The target is a HEAT repeat domain-containing protein from Bacillales, of which the chain used here may be a single domain.

Target sequence: MCSQSNFIIRGFNIFRELDNLLSADTTVDSWYDDGCLIASEIISDFSLNDWEELSNQVLNKPIEWQRKIAYCLDNECNEYELNILIDLLNTNDNELFEICIDTLRSFPIEEGKKLILKHPQILERVNHEVATTTNSPVKVVLQDFLSKMTSN

Its binding site is mostly helical. Target residues Tyr32, Cys36, Leu37, Tyr71 and Cys72 offer aromatic and nonpolar surface, as do Pro137, Val140 and Val141. Charged groups include Asp102, Arg105 and the loop residues Asp74 and Glu76.

The binder is an 82-residue minibinder with the starting sequence: SLEYYLEAYKEAENASPEDRKQALNAIRKKSRRYVAKSGDPEKEKLYVELRRKLREAKLKLGSSEFPEKHREALRVVIEIVQ

Structure prediction before any mutation:
């Protein structure tokens, strides 16, 4: 006999829905055209428990999973999203680093600036990449981020 | 066209602040992808402008000013995709 607890468990684990979506084997075009919007809708329904589970799991996920979520962590621009992005910035993967910087551009300046400046290695790395990159579109992204962090 | 503008106004006037926010997020994400695929630094500059317009619209989610701010963002999108 199926109990009501089985029905409730199936309906209330929103993090599992996100994890299934991000773990799915999708094309790059399918992810950016559709998947990221679906992920944003799932995140809109997150409870505090879902945010805690994401925060606890994200650094243990594969790099492609991390790149996907980093693209979506500006849905609410809340403290969980900001802290997860800061954690992900400690990556050796330059693509993930650049996605995180791009996503952080969505946050209101005053909400994130103080926390980001507590980690001076972030701006040092951005300045270094601006000085060394030959990728003009990436340079525009990084320069825009720097202008927000240094403006008053 | 005029029909397009009238539909945009009607939809924006009746949308909840949450629906308005989701519409802005969709514009941002689809435009981000388009610009990234282009590899064009001039489109990245237009995307910077788009982000500014979207931030301005996000400040007006519950306001009668939102439809105009939304349209300002869409004008930049049109420039990007041309």

It meets the site through helix 2, which carries Arg28, Lys29, Lys30, Arg32, Arg33 and Lys37, and helix 3, which carries Pro41, Glu44, Val48 and Arg51. All structures and effects on binding described here come from computation, and none from experiment. Each mutant is built on and compared with the parent sequence, meaning the best design up to that point. Mutations always refer to binder positions.

R32V, in helix 2, is predicted to destabilize the complex. Binder Arg32 lies against target Tyr71 and forms a salt bridge with target Asp102. Valine is short and uncharged, so it probably supplies neither interaction, although the mutant cannot be placed on the target reliably enough to tell.

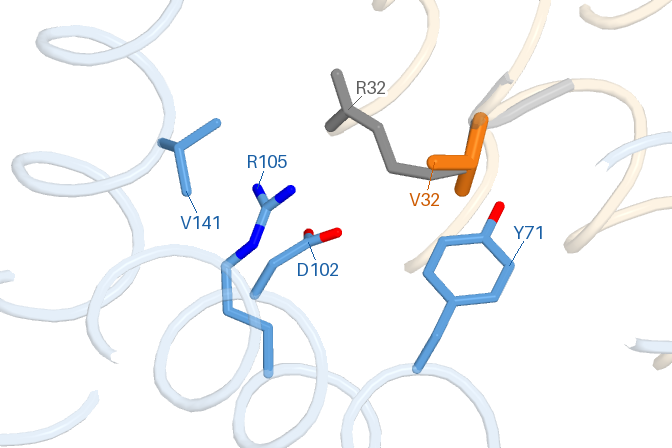
R32V is overlaid on the parent pose, with the old side chain in gray, the new one in orange and target Tyr71, Asp102, Arg105 and Val141 in blue. These views use one predicted model apiece and draw its polar contacts as dashes; some don't hold up in repeat predictions, and the text doesn't count them.

Predicted affinity falls with A26W/E44M. In the parent sequence, Ala26 of helix 2 only grazes target Leu37, while Glu44 of helix 3 rests on target Pro137 and Val140. Tryptophan adds considerable bulk and methionine removes a charge. The mutant's binding mode is uncertain, and the two effects cannot be separated.

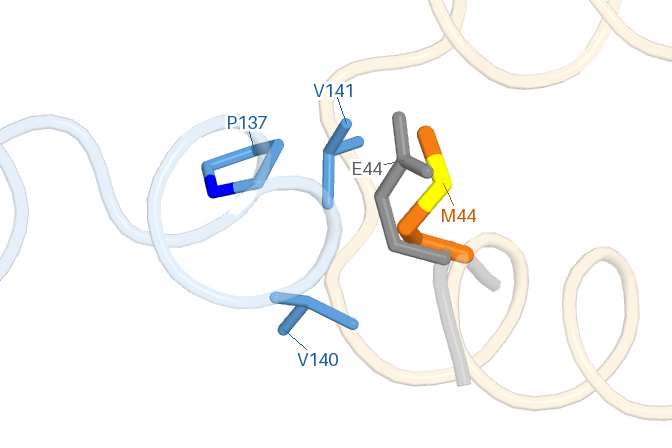
E44M is overlaid on the parent pose beside target Pro137, Val140 and Val141.

K37H is disfavored by the calculation. Lys37, on binder helix 2, pairs with the carboxylate of target Asp29. Histidine is shorter and mostly neutral at physiological pH, so loss of that salt bridge is a plausible cause, though no dependable model of the mutant complex confirms it.

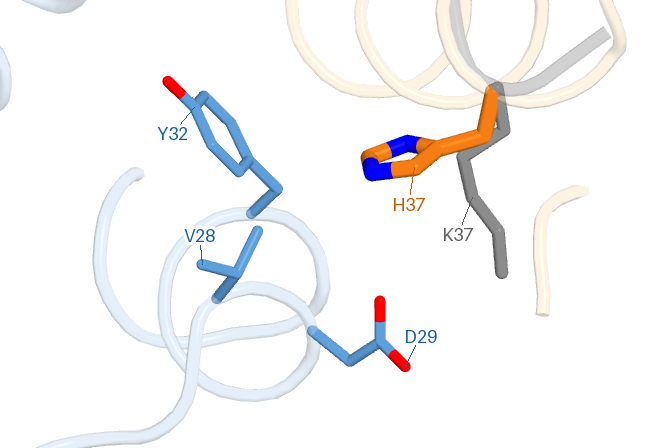
K37H is superimposed on the parent pose near target Val28, Asp29 and Tyr32.

With R32P, predicted affinity falls. Proline cannot reproduce the arginine's contacts with target Tyr71 and Asp102, and no well-defined pose emerges. Because it lacks the backbone amide hydrogen used in helical hydrogen bonding, proline may also distort helix 2.

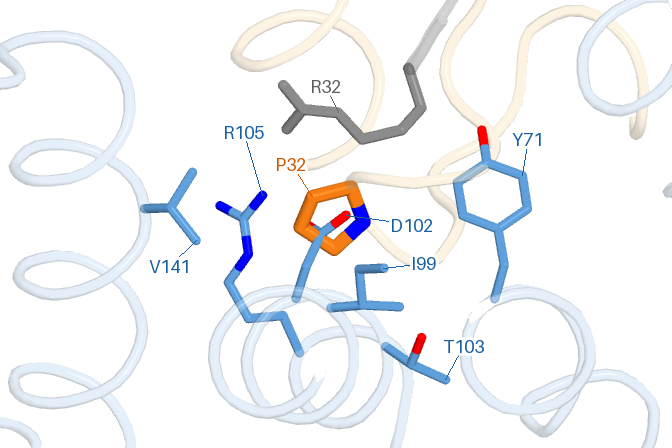
R32P is laid onto the parent pose among target residues including Tyr71, Asp102 and Thr103.

The charge reversal E44K is predicted to destabilize the complex. Lysine has methylene groups that could in principle lie on target Pro137 and Val140 as the glutamate does, yet the mutant's placement is unreliable. Charge may therefore matter here, although those nonpolar contacts do not show why.

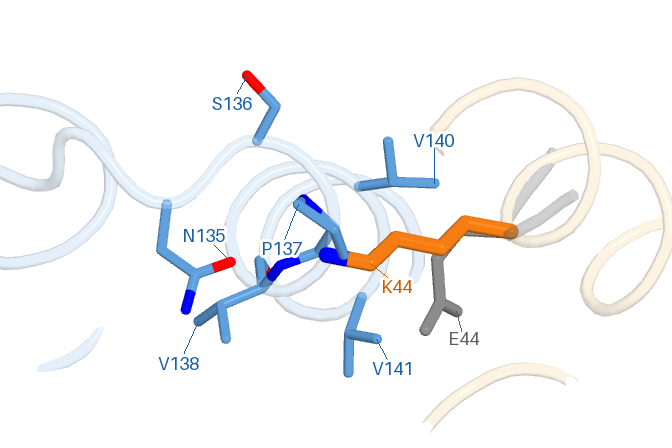
E44K is overlaid on the parent pose, with target Pro137, Val140 and Val141 among its neighbors.

The calculation disfavors R32W. An indole ring might stack on target Tyr71, but it cannot replace the ion pair between binder Arg32 and target Asp102. The new contacts remain unresolved, and the outcome suggests that size alone is insufficient at this position.

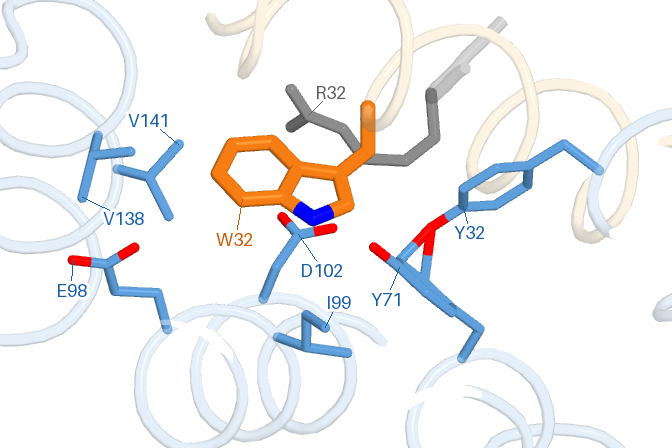
R32W appears with target residues including Tyr32, Tyr71, Ile99 and Asp102.

For E44D, predicted affinity falls. Aspartate keeps the negative charge but is a methylene shorter, which may put target Pro137 and Val140 out of comfortable reach. In the absence of a trustworthy pose, this dependence on length is an inference.

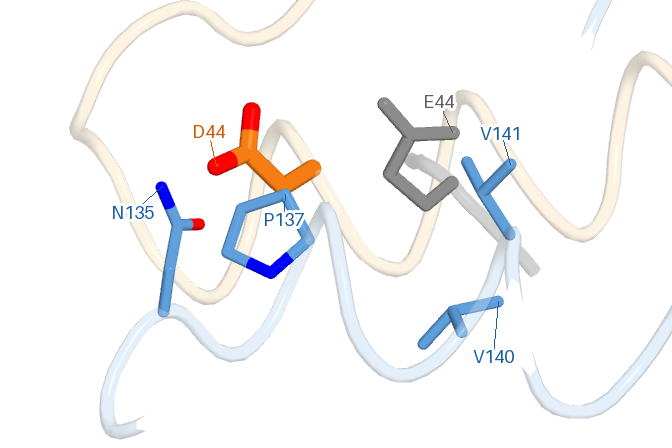
E44D is superimposed on the parent pose near target Asn135, Pro137, Val140 and Val141.

E44I is disfavored by the calculation. A nonpolar side chain would seem to suit target Pro137 and Val140, but the mutant has no clear binding geometry. Isoleucine branches close to the backbone and lacks both the reach and the carboxylate of glutamate, either of which could matter.

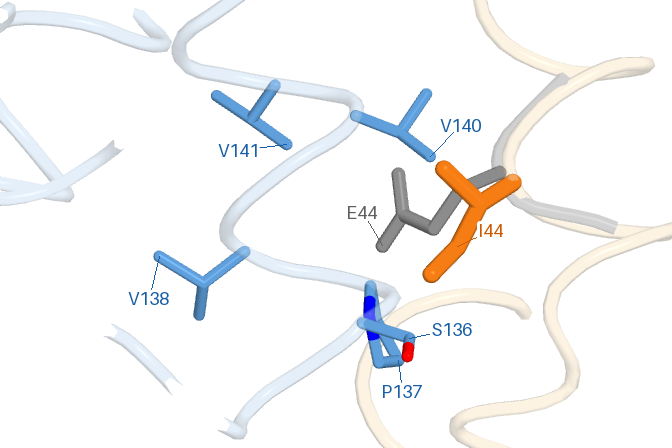
E44I is laid onto the parent pose beside target residues including Pro137, Val140 and Val141.

E44F is predicted to destabilize the complex. Phenylalanine offers target Pro137 and Val140 a larger hydrophobic surface, but how the mutant would dock is uncertain. Taken together, the substitutions at binder position 44 suggest that it needs glutamate's combination of length and negative charge.

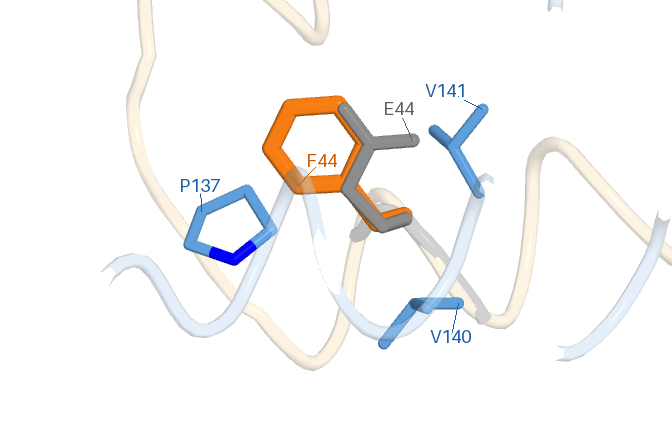
E44F is overlaid on the parent pose next to target Pro137, Val140 and Val141.

With K29F, predicted affinity rises sharply. Lys29, in binder helix 2, lies against target Cys36 and Leu37, makes a backbone hydrogen bond to Tyr71 and forms a salt bridge with Asp74. Phenylalanine gives up the polar interactions and nestles among target Cys36, Leu37, Tyr71 and Cys72, a hydrophobic patch that a ring probably fills better than a flexible, charged chain. Target Asp74 meanwhile gains a salt bridge with binder Arg51, which may offset the one lost. K29F is carried forward in the parent sequence.

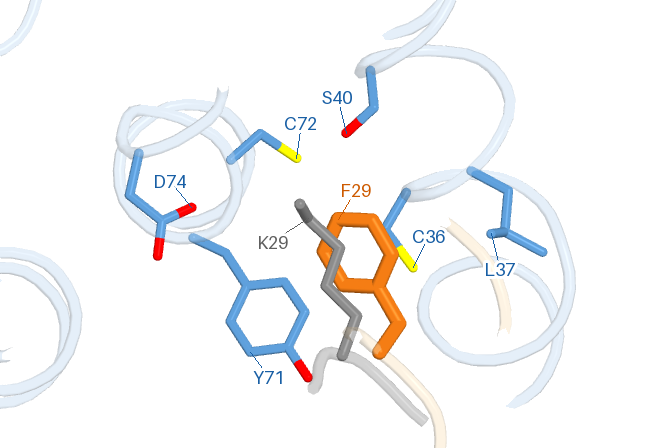
K29F is shown with target Cys36, Leu37, Ser40, Tyr71, Cys72 and Asp74.

E18K leaves predicted affinity essentially unchanged. Glu18, in binder helix 2, only brushes target Glu41. Reversing its charge could in principle create an attraction, but the lysine makes no persistent contact with the target. The position appears too peripheral to matter, and the mutation is not retained.

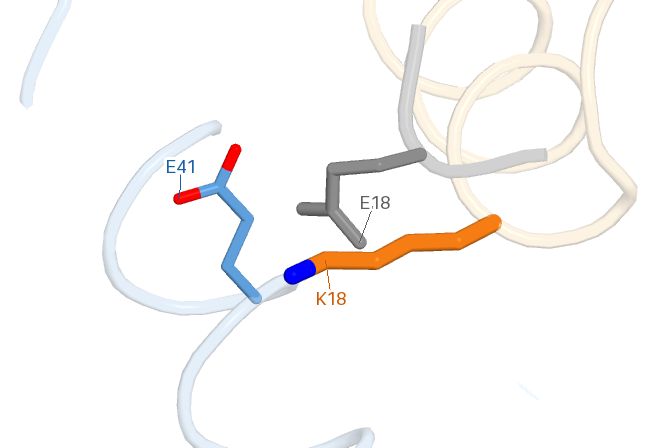
E18K is shown with target Glu41.

N25V/V48E is predicted to destabilize the complex severely. Both original residues make only glancing contacts, Asn25 of helix 2 with target Leu37, Ser40 and Asn75, and Val48 of helix 3 with target Arg105, Asp144 and Lys148. Valine removes a hydrogen-bonding amide, while glutamate could be repelled by Asp144. No credible pose is obtained, and either mutation or both could be responsible.

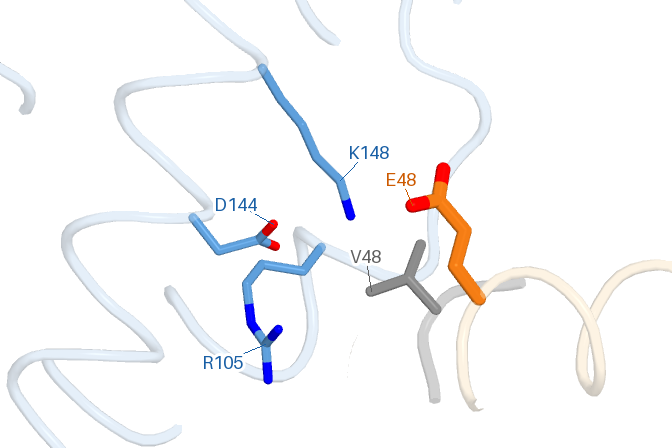
V48E appears alongside target Arg105, Asp144 and Lys148.

G39S/R55K is strongly disfavored by the calculation. Binder Gly39 sits in a loop without lasting target contact, whereas Arg55 of helix 3 leans on target Pro108. Serine could restrict the loop's backbone, and lysine lacks the flat guanidinium group that can cover a proline ring. With the mutations combined and the mutant's orientation undetermined, neither explanation is established.

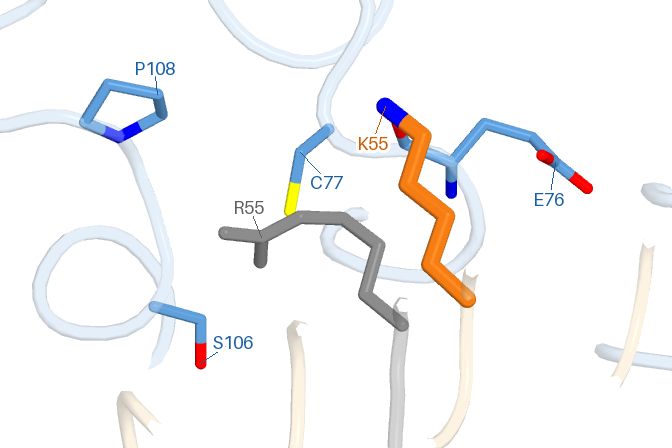
R55K is shown near target Glu76, Cys77, Ser106 and Pro108.

Predicted affinity falls with P41T/Y47F, a pair of mutations in helix 3. Binder Pro41 sits against target Val140, which threonine only skims, and the faint contact of binder Tyr47 with target Arg105 disappears with phenylalanine. Binder Arg28 also stops packing against target Asp74. Binder Arg32 gains a hydrogen bond to the target Tyr71 backbone and escapes the like charge of Arg105, but this apparently does not compensate. Neither mutation is tested alone.

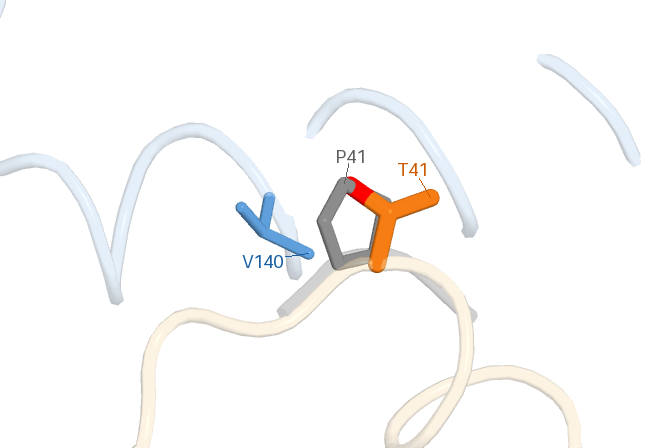
P41T is shown beside target Val140.

R52E/L59E, also in helix 3, is predicted to stabilize the complex. Neither original residue contacts the target consistently. Afterwards, binder Glu52 just reaches target Lys148, and Glu59 still has no steady partner. The gains arise elsewhere: binder Asn25 and Arg28 hydrogen-bond to target Ser40 and Asn75, respectively, and binder Lys58 forms a salt bridge with target Glu76. The added negative charge may adjust how this basic helix settles, but the effect cannot be assigned to either mutation. Both join K29F in the parent sequence.

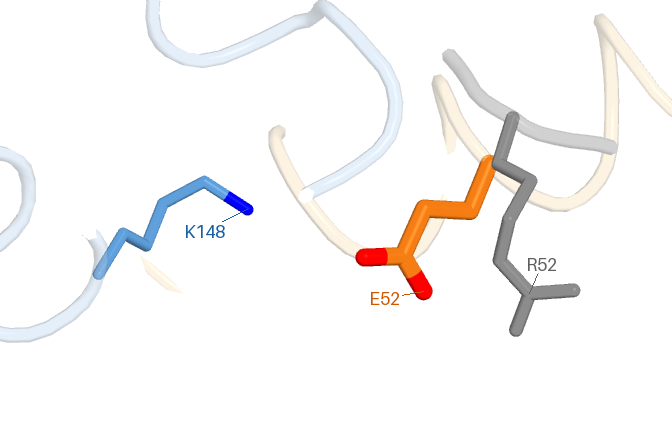
R52E appears with target Lys148.

With A15L, predicted affinity rises. This binder loop position has no sustained target contact as either alanine or leucine, so direct interactions do not explain the result. Farther away, binder Arg32 gains packing against target Thr103, as does binder Glu44 against target Val141, and binder Arg51 gains a hydrogen bond to target Ser106. Leucine may help to steady the binder's own fold. A15L is added to the parent sequence.

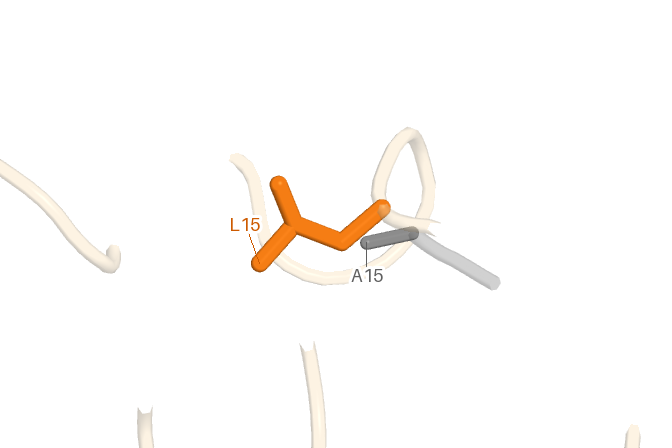
A15L is shown with no target residue near enough to be drawn.

The calculation disfavors R28H. Arg28, in binder helix 2, hydrogen-bonds to target Ser40, Asn75 and the Cys72 backbone, and lies against Asp74 in a salt bridge. Histidine makes only a hydrogen bond to Asp74, presumably because it is too short to span this network. Target Ser40 also loses its interactions with binder Asn25 and Phe29, and target Thr103 its packing with binder Arg32. New contacts, including a salt bridge from binder Arg33 to target Asp29, do not appear to make up the difference, and Arg28 is kept.

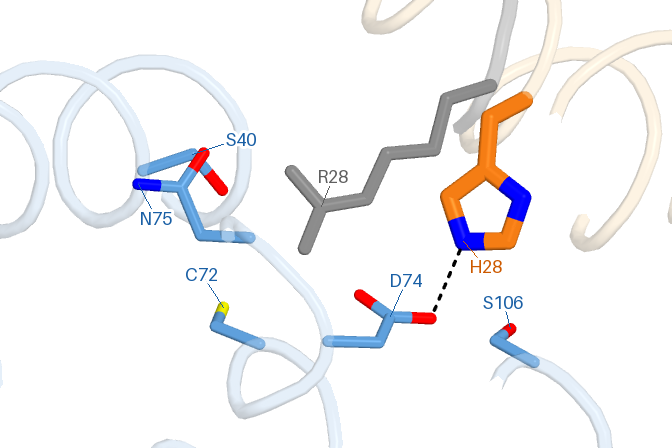
R28H is shown among target Ser40, Cys72, Asp74, Asn75 and Ser106.

R32H is predicted to destabilize the complex. Histidine still rests on target Tyr71 and hydrogen-bonds to it, but loses the arginine's salt bridge with Asp102 and its contacts with Thr103. The binder shifts, so that its Glu18 and Lys21 hydrogen-bond to target Ser44 while its Asn25 and Arg28 lose their bonds to target Ser40. As with valine, proline and tryptophan, the likely deficit is a long, positive side chain able to reach Asp102. The parent sequence is unchanged.

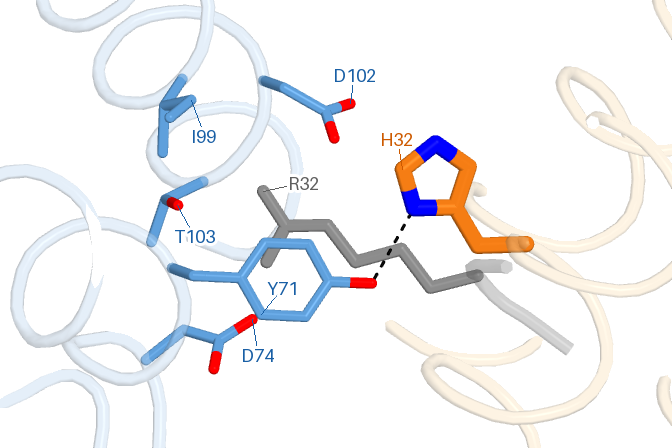
R32H appears with target Tyr71, Asp74, Ile99, Asp102 and Thr103.

The best design overall is A15L/K29F/R52E/L59E. Its predicted affinity is far above that of the starting sequence, and its interface is modelled with confidence.

Final sequence: SLEYYLEAYKEAENLSPEDRKQALNAIRFKSRRYVAKSGDPEKEKLYVELREKLREAKEKLGSSEFPEKHREALRVVIEIVQ

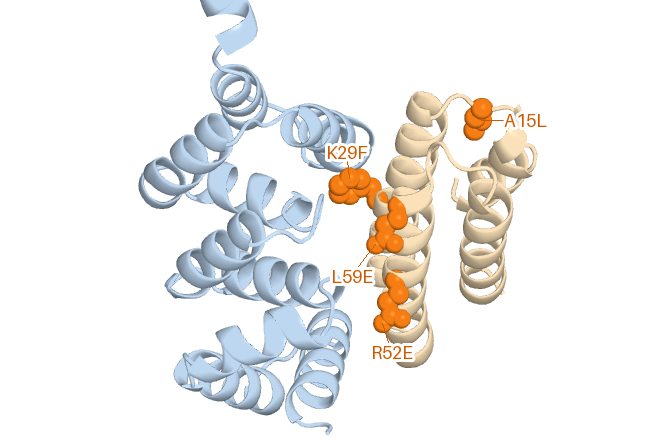
The whole final complex is shown with the target in pale blue, the binder in pale orange and side chains that differ from the start as orange spheres.

Against this target, the predictions favor an aromatic anchor flanked by long, charged side chains. On binder helix 2, Phe29 covers the patch formed by target Cys36, Leu37, Tyr71 and Cys72. Arginine is preferred at binder position 28, where it links target Ser40 to the Asp74 loop, and at position 32, where it engages target Tyr71, Asp102 and Thr103. Binder Asn25, Lys30 and Arg33 add contacts with target Ser40, Asp33 and Tyr32, respectively.

On helix 3, the predictions favor glutamate at position 44, which in the final model lies across target Val140 and Val141 and pairs with Arg105, despite the nearby negative charge of Asp102. Binder Arg51 and Lys58 meet target Asp74 and Glu76. Binder Pro41, Val48 and Arg55 supply packing, although the case for keeping them rests on double mutants. Outside the main contacts, Leu15 and the Glu52/Glu59 pair are favored, probably for indirect reasons. The changes to avoid, according to the calculation, are those that cost Arg28, Arg32, Lys37 or Glu44 their reach or charge, including hydrophobic replacements for Glu44 that its nonpolar neighbors might seem to invite.